Student: The target is a bacterial HD domain-containing protein: MSLGHLVRRLLGSLSRRRPGEDDQAWVAARLLVGEQELWARLGPADQRHLLAVARRVEADLGPAATRPVLAAALLHDVGKLASHLSTYGRVVATLSIKAAGRDTADAWTETQGFTRRVGLYAQHEALGADMLALAGSDPLTVALVREHAWDPSERTTPAAPADALRRADDA

The starting minibinder is: DEEILRFMRPVVKEMKKLAKDPNDSKFMLNLAKSLKKIVEEEDDDDDDDDVKIKEEIIEMLEELIEDIEKLISQ

This is the structural model for those sequences.
């Protein structure tokens, strides 16, 4: 992925425009009450990105895009809330993880300062899965989020929804 | 593209601010060096504007690296 594409992606994260009323209705229809509360805590750029991911998963899977699968697509980044990073702090964190790799970034949780919060940001899949479980999410939703970054050979989830989510997020 | 420059200026400013914390100085230095390498290795279209934009980003990152190295040496 070119630097230009990464930069354009991150510039979108600075926009304050939330998805429109029709899009929010589409989301609400697919989320449980506890999941809707988590969705509401996400910033505008996160909501736009996650909605796009969920729409791509729906188009990819057709009838197999069940409510728990679409909920996973909509909420797979929710664990990023636990890092408490500012808008530009999240940009720097994303660049850091991209530059160093996830394995290196996971080790940063044992450091201090902003560096530690970048490490927590890198672990957002596991943190997000725990948040979803507490919110009452379907076990499939929780597993899809927890295992989102896992090697496909290590996953416990059905391959079709897991692969569709990965492809949609990578787009 | 001018959007890239407009994006990079506040990011570099944030990195310099974060580097003032001694816990983060080396981390920010390594990030700045990695970003410079990524930009240097980016394919361009041989468009004069793209080359100029690339050079300006590299200059910003070089200045950032020098600033952080001074912070660490203090």
């Amino acid at each position: 992925m070119s630097l230009g594409h990464l930069v354009r992606r991150l510039l979108g994260s600075l926009s304050r425009r939330r998805p429109g009323e029709d899009d929010q209705a589409w989301v609400a229809a697919r989320l449980l009450v506890g999941e809707q509360e988590l969705w509401a805590r996400l910033g505008p750029a996160d909501q736009r990105h996650l909605l796009a991911v969920a729409r791509r998963v729906e188009a990819d899977l057709g009838p197999a895009a069940t409510r728990p699968v679409l909920a996973a697509a909509l909420l797979h980044d929710v664990g990023k809330l636990a890092s408490h990073l500012s808008t530009y702090g999240r940009v720097v964190a994303t660049l850091s993880i991209k530059a160093a790799g996830r394995d290196t970034a996971d080790a940063w949780t044992e450091t201090q300062g902003f560096t530690r919060r970048v490490g927590l940001y890198a672990q957002h899949e596991a943190l997000g899965a725990d948040m979803l479980a507490l919110a009452g999410s379907d076990p499939l939703t929780v597993a899809l989020v927890r295992e989102h970054a896992w090697d496909p050979s290590e996953r416990t989830t059905p391959a079709a929804p897991a692969d569709a989510l990965r492809r949609a997020d990578d787009a | 593209d001018e959007e890239i420059l407009r994006f990079m200026r506040p990011v570099v400013k944030e990195m310099k601010k974060l580097a003032k914390d001694p816990n983060d100085s080396k981390f920010m230095l390594n990030l700045a060096k990695s970003l410079k390498k990524i930009v240097e290795e980016e394919d361009d279209d041989d468009d004069d504007d793209d080359v100029k934009i690339k050079e300006e980003i590299i200059e910003m990152l070089e200045e950032l690296i020098e600033d952080i190295e001074k912070l660490i040496s203090q």

Tutor: Every structure and change in binding discussed here is a prediction, not a measurement.

Student: The first round is D24A. Binder D24, in the loop between helices 1 and 2, rests on target F114 and hydrogen-bonds to T115 and the backbone of both. Is the substitution favourable?

Tutor: No, it is predicted to be unfavourable, and the variant has no reliable pose. Alanine cannot make those side-chain hydrogen bonds, which probably anchor the loop. D24 stays.

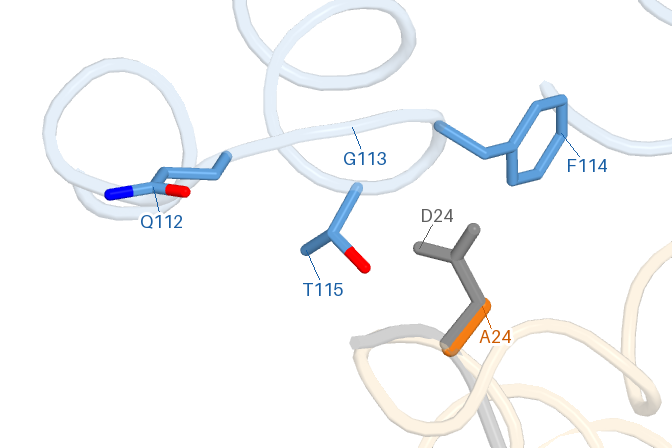
D24A near target F114 and T115, with the old side chain gray, the new one orange and target residues blue. In every panel, a dashed line is a polar contact in that particular model; the description keeps to bonds found in a majority of the models.

Student: Binder I38, in helix 2, only grazes target L3. Does I38F tighten or loosen the complex?

Tutor: Neither; modelled binding is about the same. The ring reaches target S2 and L3, but this extra contact brings no evident gain, so I38 remains.

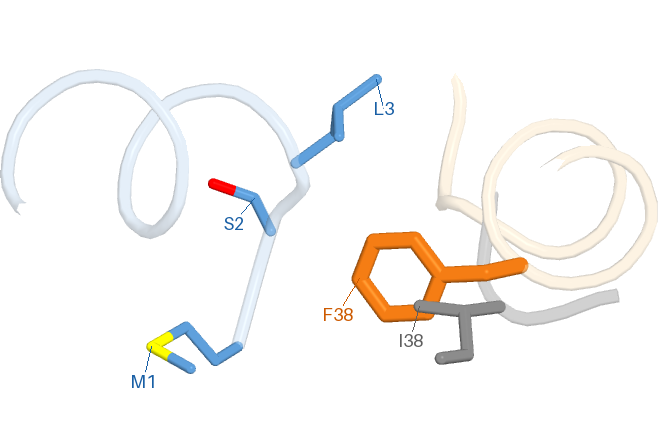
I38F beside target M1, S2 and L3.

Student: Binder F27, in helix 2, lies against target S96, W108, F114, T115 and V118. After F27N, does binding go down?

Tutor: No, predicted binding goes up, and F27N enters the working design. Asparagine keeps only the packing against target W108 but adds a hydrogen bond to T115. A small polar partner apparently suits that threonine better than a bulky ring does.

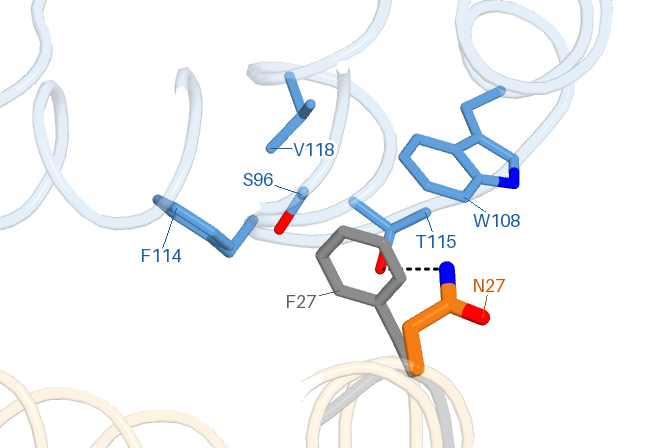
F27N among target S96, W108, F114, T115 and V118.

Student: Binder L18, in helix 1, touches target V92 and F114, while E42, in the loop after helix 2, hydrogen-bonds to the backbone of target L3. Should L18M/E42I be kept?

Tutor: No; it seems to undermine predicted binding severely, leaving no dependable pose. Isoleucine cannot supply glutamate's hydrogen bond, a plausible cause, but this pair cannot tell us which substitution is responsible.

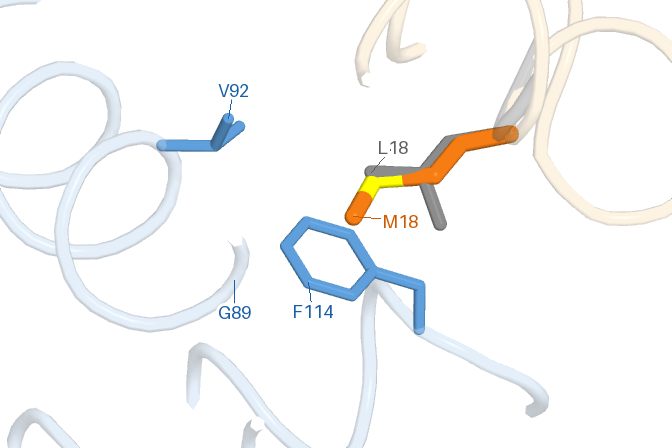
L18M, one substitution of the pair, near target G89, V92 and F114.

Student: Binder V11, in helix 1, meets target Y88. How does V11G bind compared with the working design?

Tutor: Far more weakly in the prediction, with no trustworthy pose. Glycine removes a hydrophobic side chain and tends to destabilize helices; either effect could matter. We keep V11.

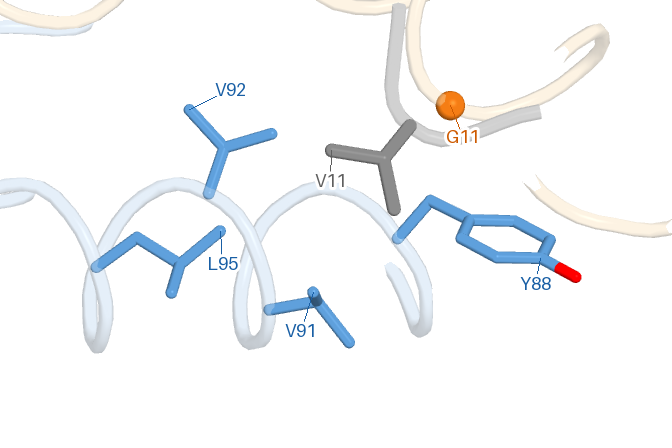
V11G laid onto the earlier design's pose, near target Y88, V91, V92 and L95.

Student: Binder E14, in helix 1, sits against target Y88 and V92. Is E14I a favourable change?

Tutor: It is predicted to be neutral, so it is not adopted. Isoleucine still touches target Y88, but both it and binder L18 lose contact with V92. The negative charge does not appear essential here.

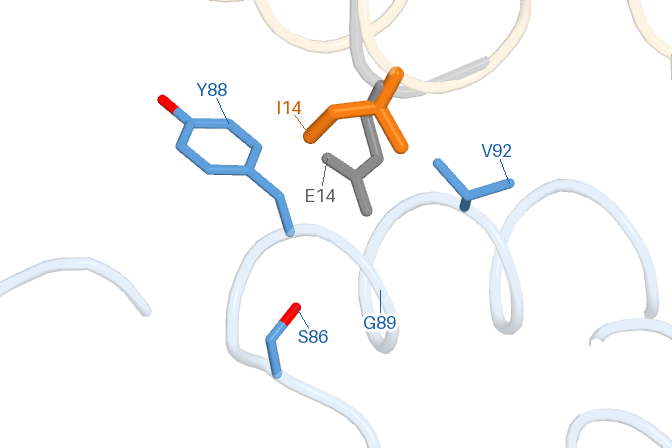
E14I near target S86, Y88, G89 and V92.

Student: Binder P10, in helix 1, leans on target Y88. What does P10W do to the complex?

Tutor: It greatly loosens the modelled complex, and no convincing pose emerges. Proline's compact ring may fit against the tyrosine in a way tryptophan cannot, or it may shape the helix. P10 is retained.

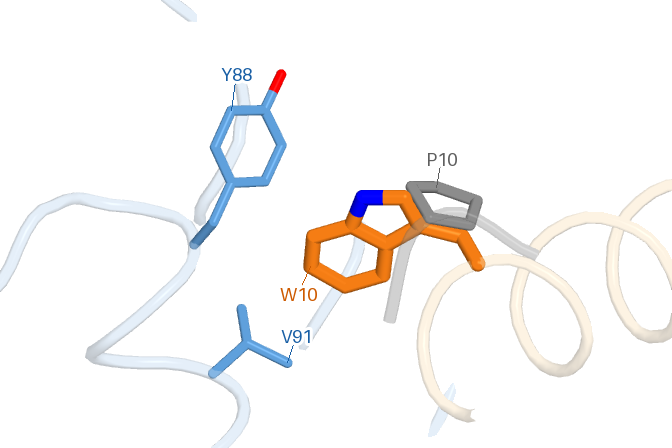
P10W beside target Y88 and V91.

Student: Binder V39, in helix 2, contacts target L3. Does binding drop with V39I?

Tutor: No, it stays level in the prediction. Isoleucine contacts the same leucine, so either branched hydrophobic residue seems adequate. The working design keeps valine.

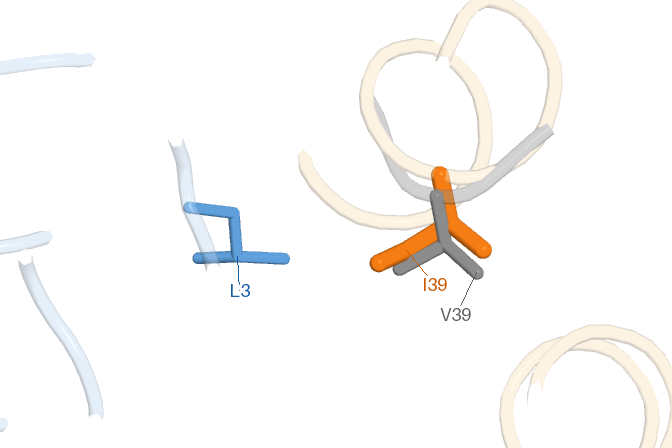
V39I next to target L3.

Student: Binder M15, in helix 1, presses on target V92. Is M15I worth including?

Tutor: It is optional; predicted binding seems unaffected, and we leave it out. Isoleucine preserves the contact with target V92, and binder I4 picks up target V7. Nonpolar character may matter more than exact shape here.

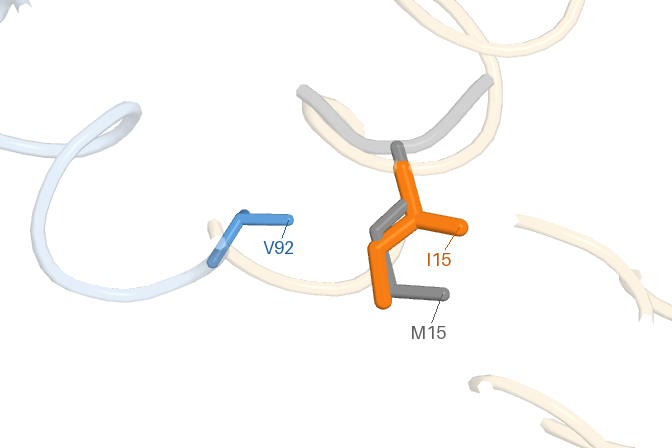
M15I next to target V92.

Student: Binder F7, in helix 1, nestles against target V7, L10, L11 and V91. How does the F7L variant compare?

Tutor: It is predicted to bind more tightly and becomes the working design. Leucine touches target R8 and L11. Elsewhere, binder I4 gains target G4, binder L35 gains target L3, and binder V11 shifts from target Y88 to V91. The smaller side chain may let both helices settle better.

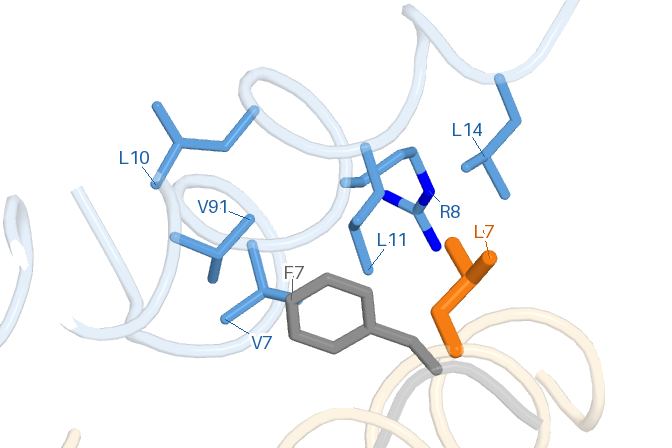
F7L among target V7, R8, L10, L11, L14 and V91.

Student: Binder P10 still rests on target Y88. Is P10K favourable?

Tutor: No, it is strongly unfavourable in the model, so proline stays. Lysine still reaches target Y88, but binder I4 trades target G4 for V7, binder L7 loses target R8, and binder L35 loses target L3. Together with P10W, this suggests that proline's compact shape or its effect on the backbone helps position the binder.

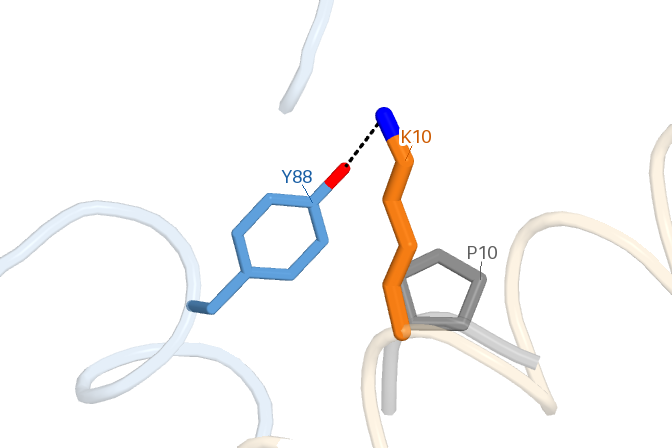
P10K beside target Y88.

Student: Binder D47, in the acidic loop after helix 2, has no steady contact with the target. Does D47S tighten or loosen the complex?

Tutor: Neither; the computed binding is essentially unchanged. Serine makes no lasting contact either, which probably explains the indifference. It is not carried forward.

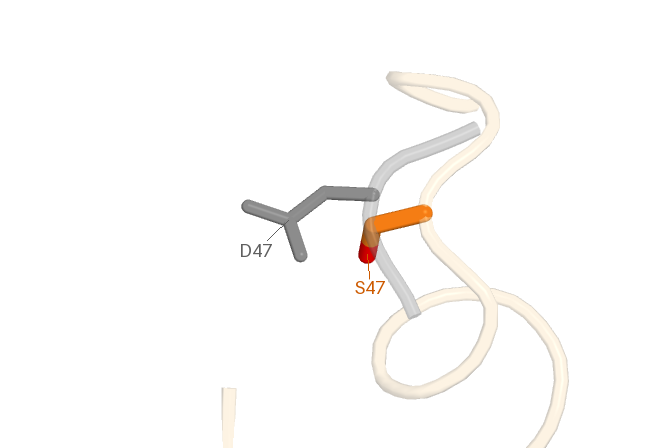
D47S, with no target residue close enough to be drawn.

Student: Binder E42 touches target S2 and hydrogen-bonds to the backbone of L3. After E42A, does binding go down?

Tutor: Yes, predicted binding falls, so E42 stays. Alanine merely brushes target L3, and binder I4, L7 and L35 show the same contact changes as with P10K. Glutamate probably pins this end of the interface, which would also fit the L18M/E42I result.

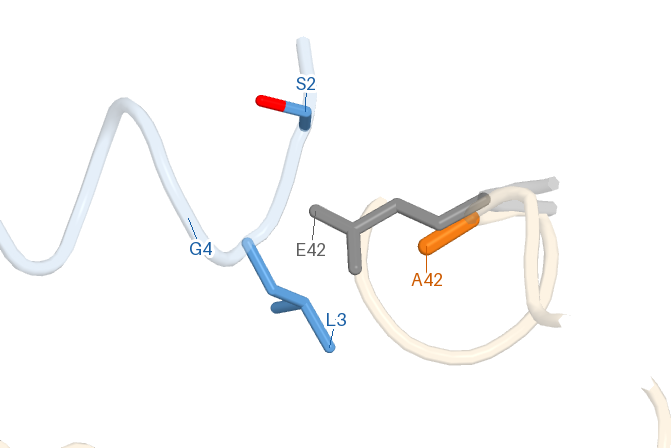
E42A near target S2, L3 and G4.

Student: Binder N23, in the loop between helices 1 and 2, touches target Q112. Should N23F be taken forward?

Tutor: No; it appears to weaken modelled binding. Phenylalanine touches the same glutamine, so the contacts do not explain the loss. A polar residue may simply suit this loop better.

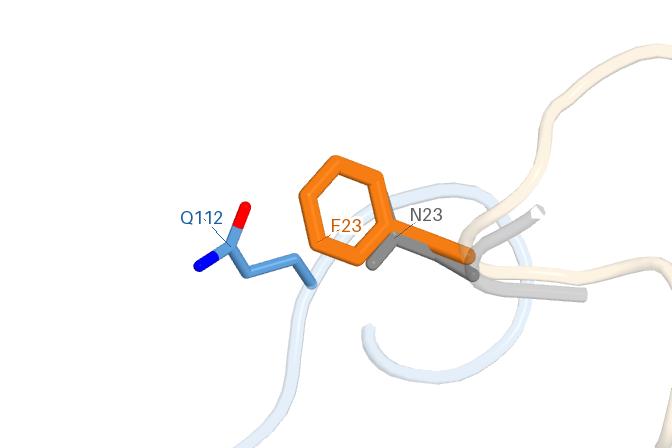
N23F next to target Q112.

Student: Binder L18 contacts target V92 and F114, and binder S34, in helix 2, only skims target A99. How does L18Q/S34A compare with the working design?

Tutor: It is predicted to bind more tightly, and both substitutions are adopted. Q18 keeps target F114 but loses V92, A34 still only skims A99, and binder E14 gains target G89. Glutamine may suit the interface edge, and alanine may steady the helix, but neither is tested alone, so neither can take the credit.

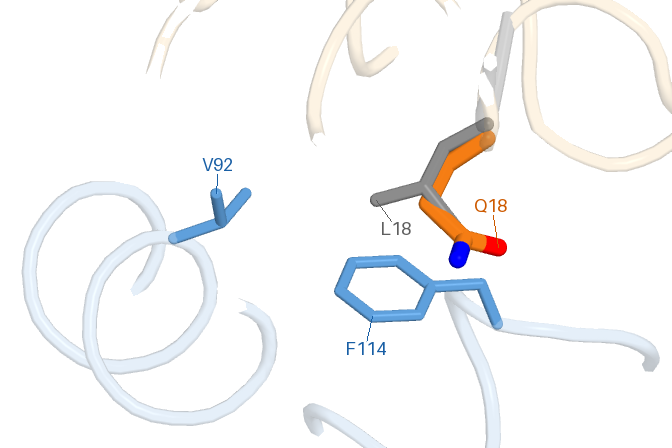
L18Q, one substitution of the pair, near target V92 and F114.

Student: Binder E14 now touches target Y88, G89 and V92. Is E14Y favourable for binding?

Tutor: No, the prediction is unfavourable, and E14 stays. Tyrosine keeps those contacts and adds target F114, while binder V11 regains target Y88, so lost contact is not the explanation. Since isoleucine is tolerated, the ring's bulk is a likelier problem than the missing charge.

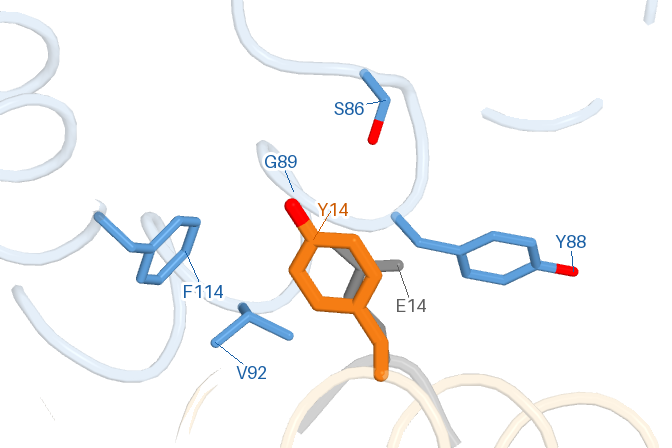
E14Y among target S86, Y88, G89, V92 and F114.

Student: Which design is best overall?

Tutor: The one carrying F7L/L18Q/F27N/S34A, which has a confidently modelled interface and is predicted to bind far better than the start: DEEILRLMRPVVKEMKKQAKDPNDSKNMLNLAKALKKIVEEEDDDDDDDDVKIKEEIIEMLEELIEDIEKLISQ

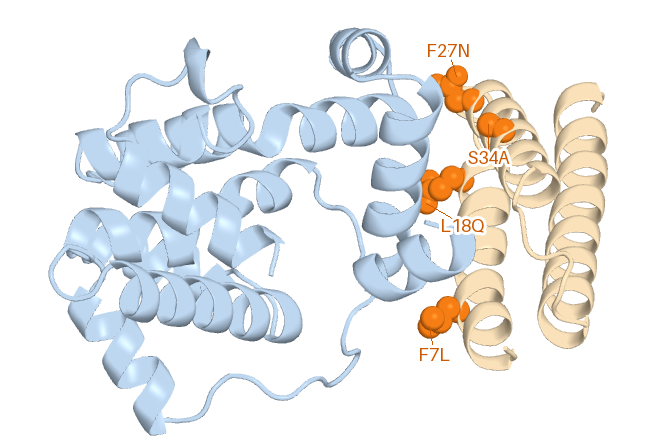
The whole final complex, with the target pale blue, the binder pale orange and side chains that differ from the start as orange spheres.

Student: What does this target want from a binder?

Tutor: The predictions favour a hydrophobic middle with polar anchors at both ends. At one end, binder D24 hydrogen-bonds to target F114 and T115, and N27 to T115, with a polar N23 beside target Q112. At the other, binder E42 hydrogen-bonds to the backbone of target L3.

Between them, the model favours moderately sized nonpolar side chains: binder L7 on target R8 and L11, V11 on target V91, and methionine or isoleucine at 15 on target V92. Valine or isoleucine at 39 meets target L3, and proline is preferred at 10, against target Y88. Binder M28, L31 and L35 extend the packing across target V92, F114, L95 and L3, and binder D1 and E3 form salt bridges with target R8, though none of these binder positions is varied. Q18 and A34 are supported only as a pair.

The predictions argue against removing the anchors, replacing P10 or putting glycine at 11. They also disfavour aromatic rings at binder positions 7, 10, 14, 23 and 27, even where a ring touches more of the target.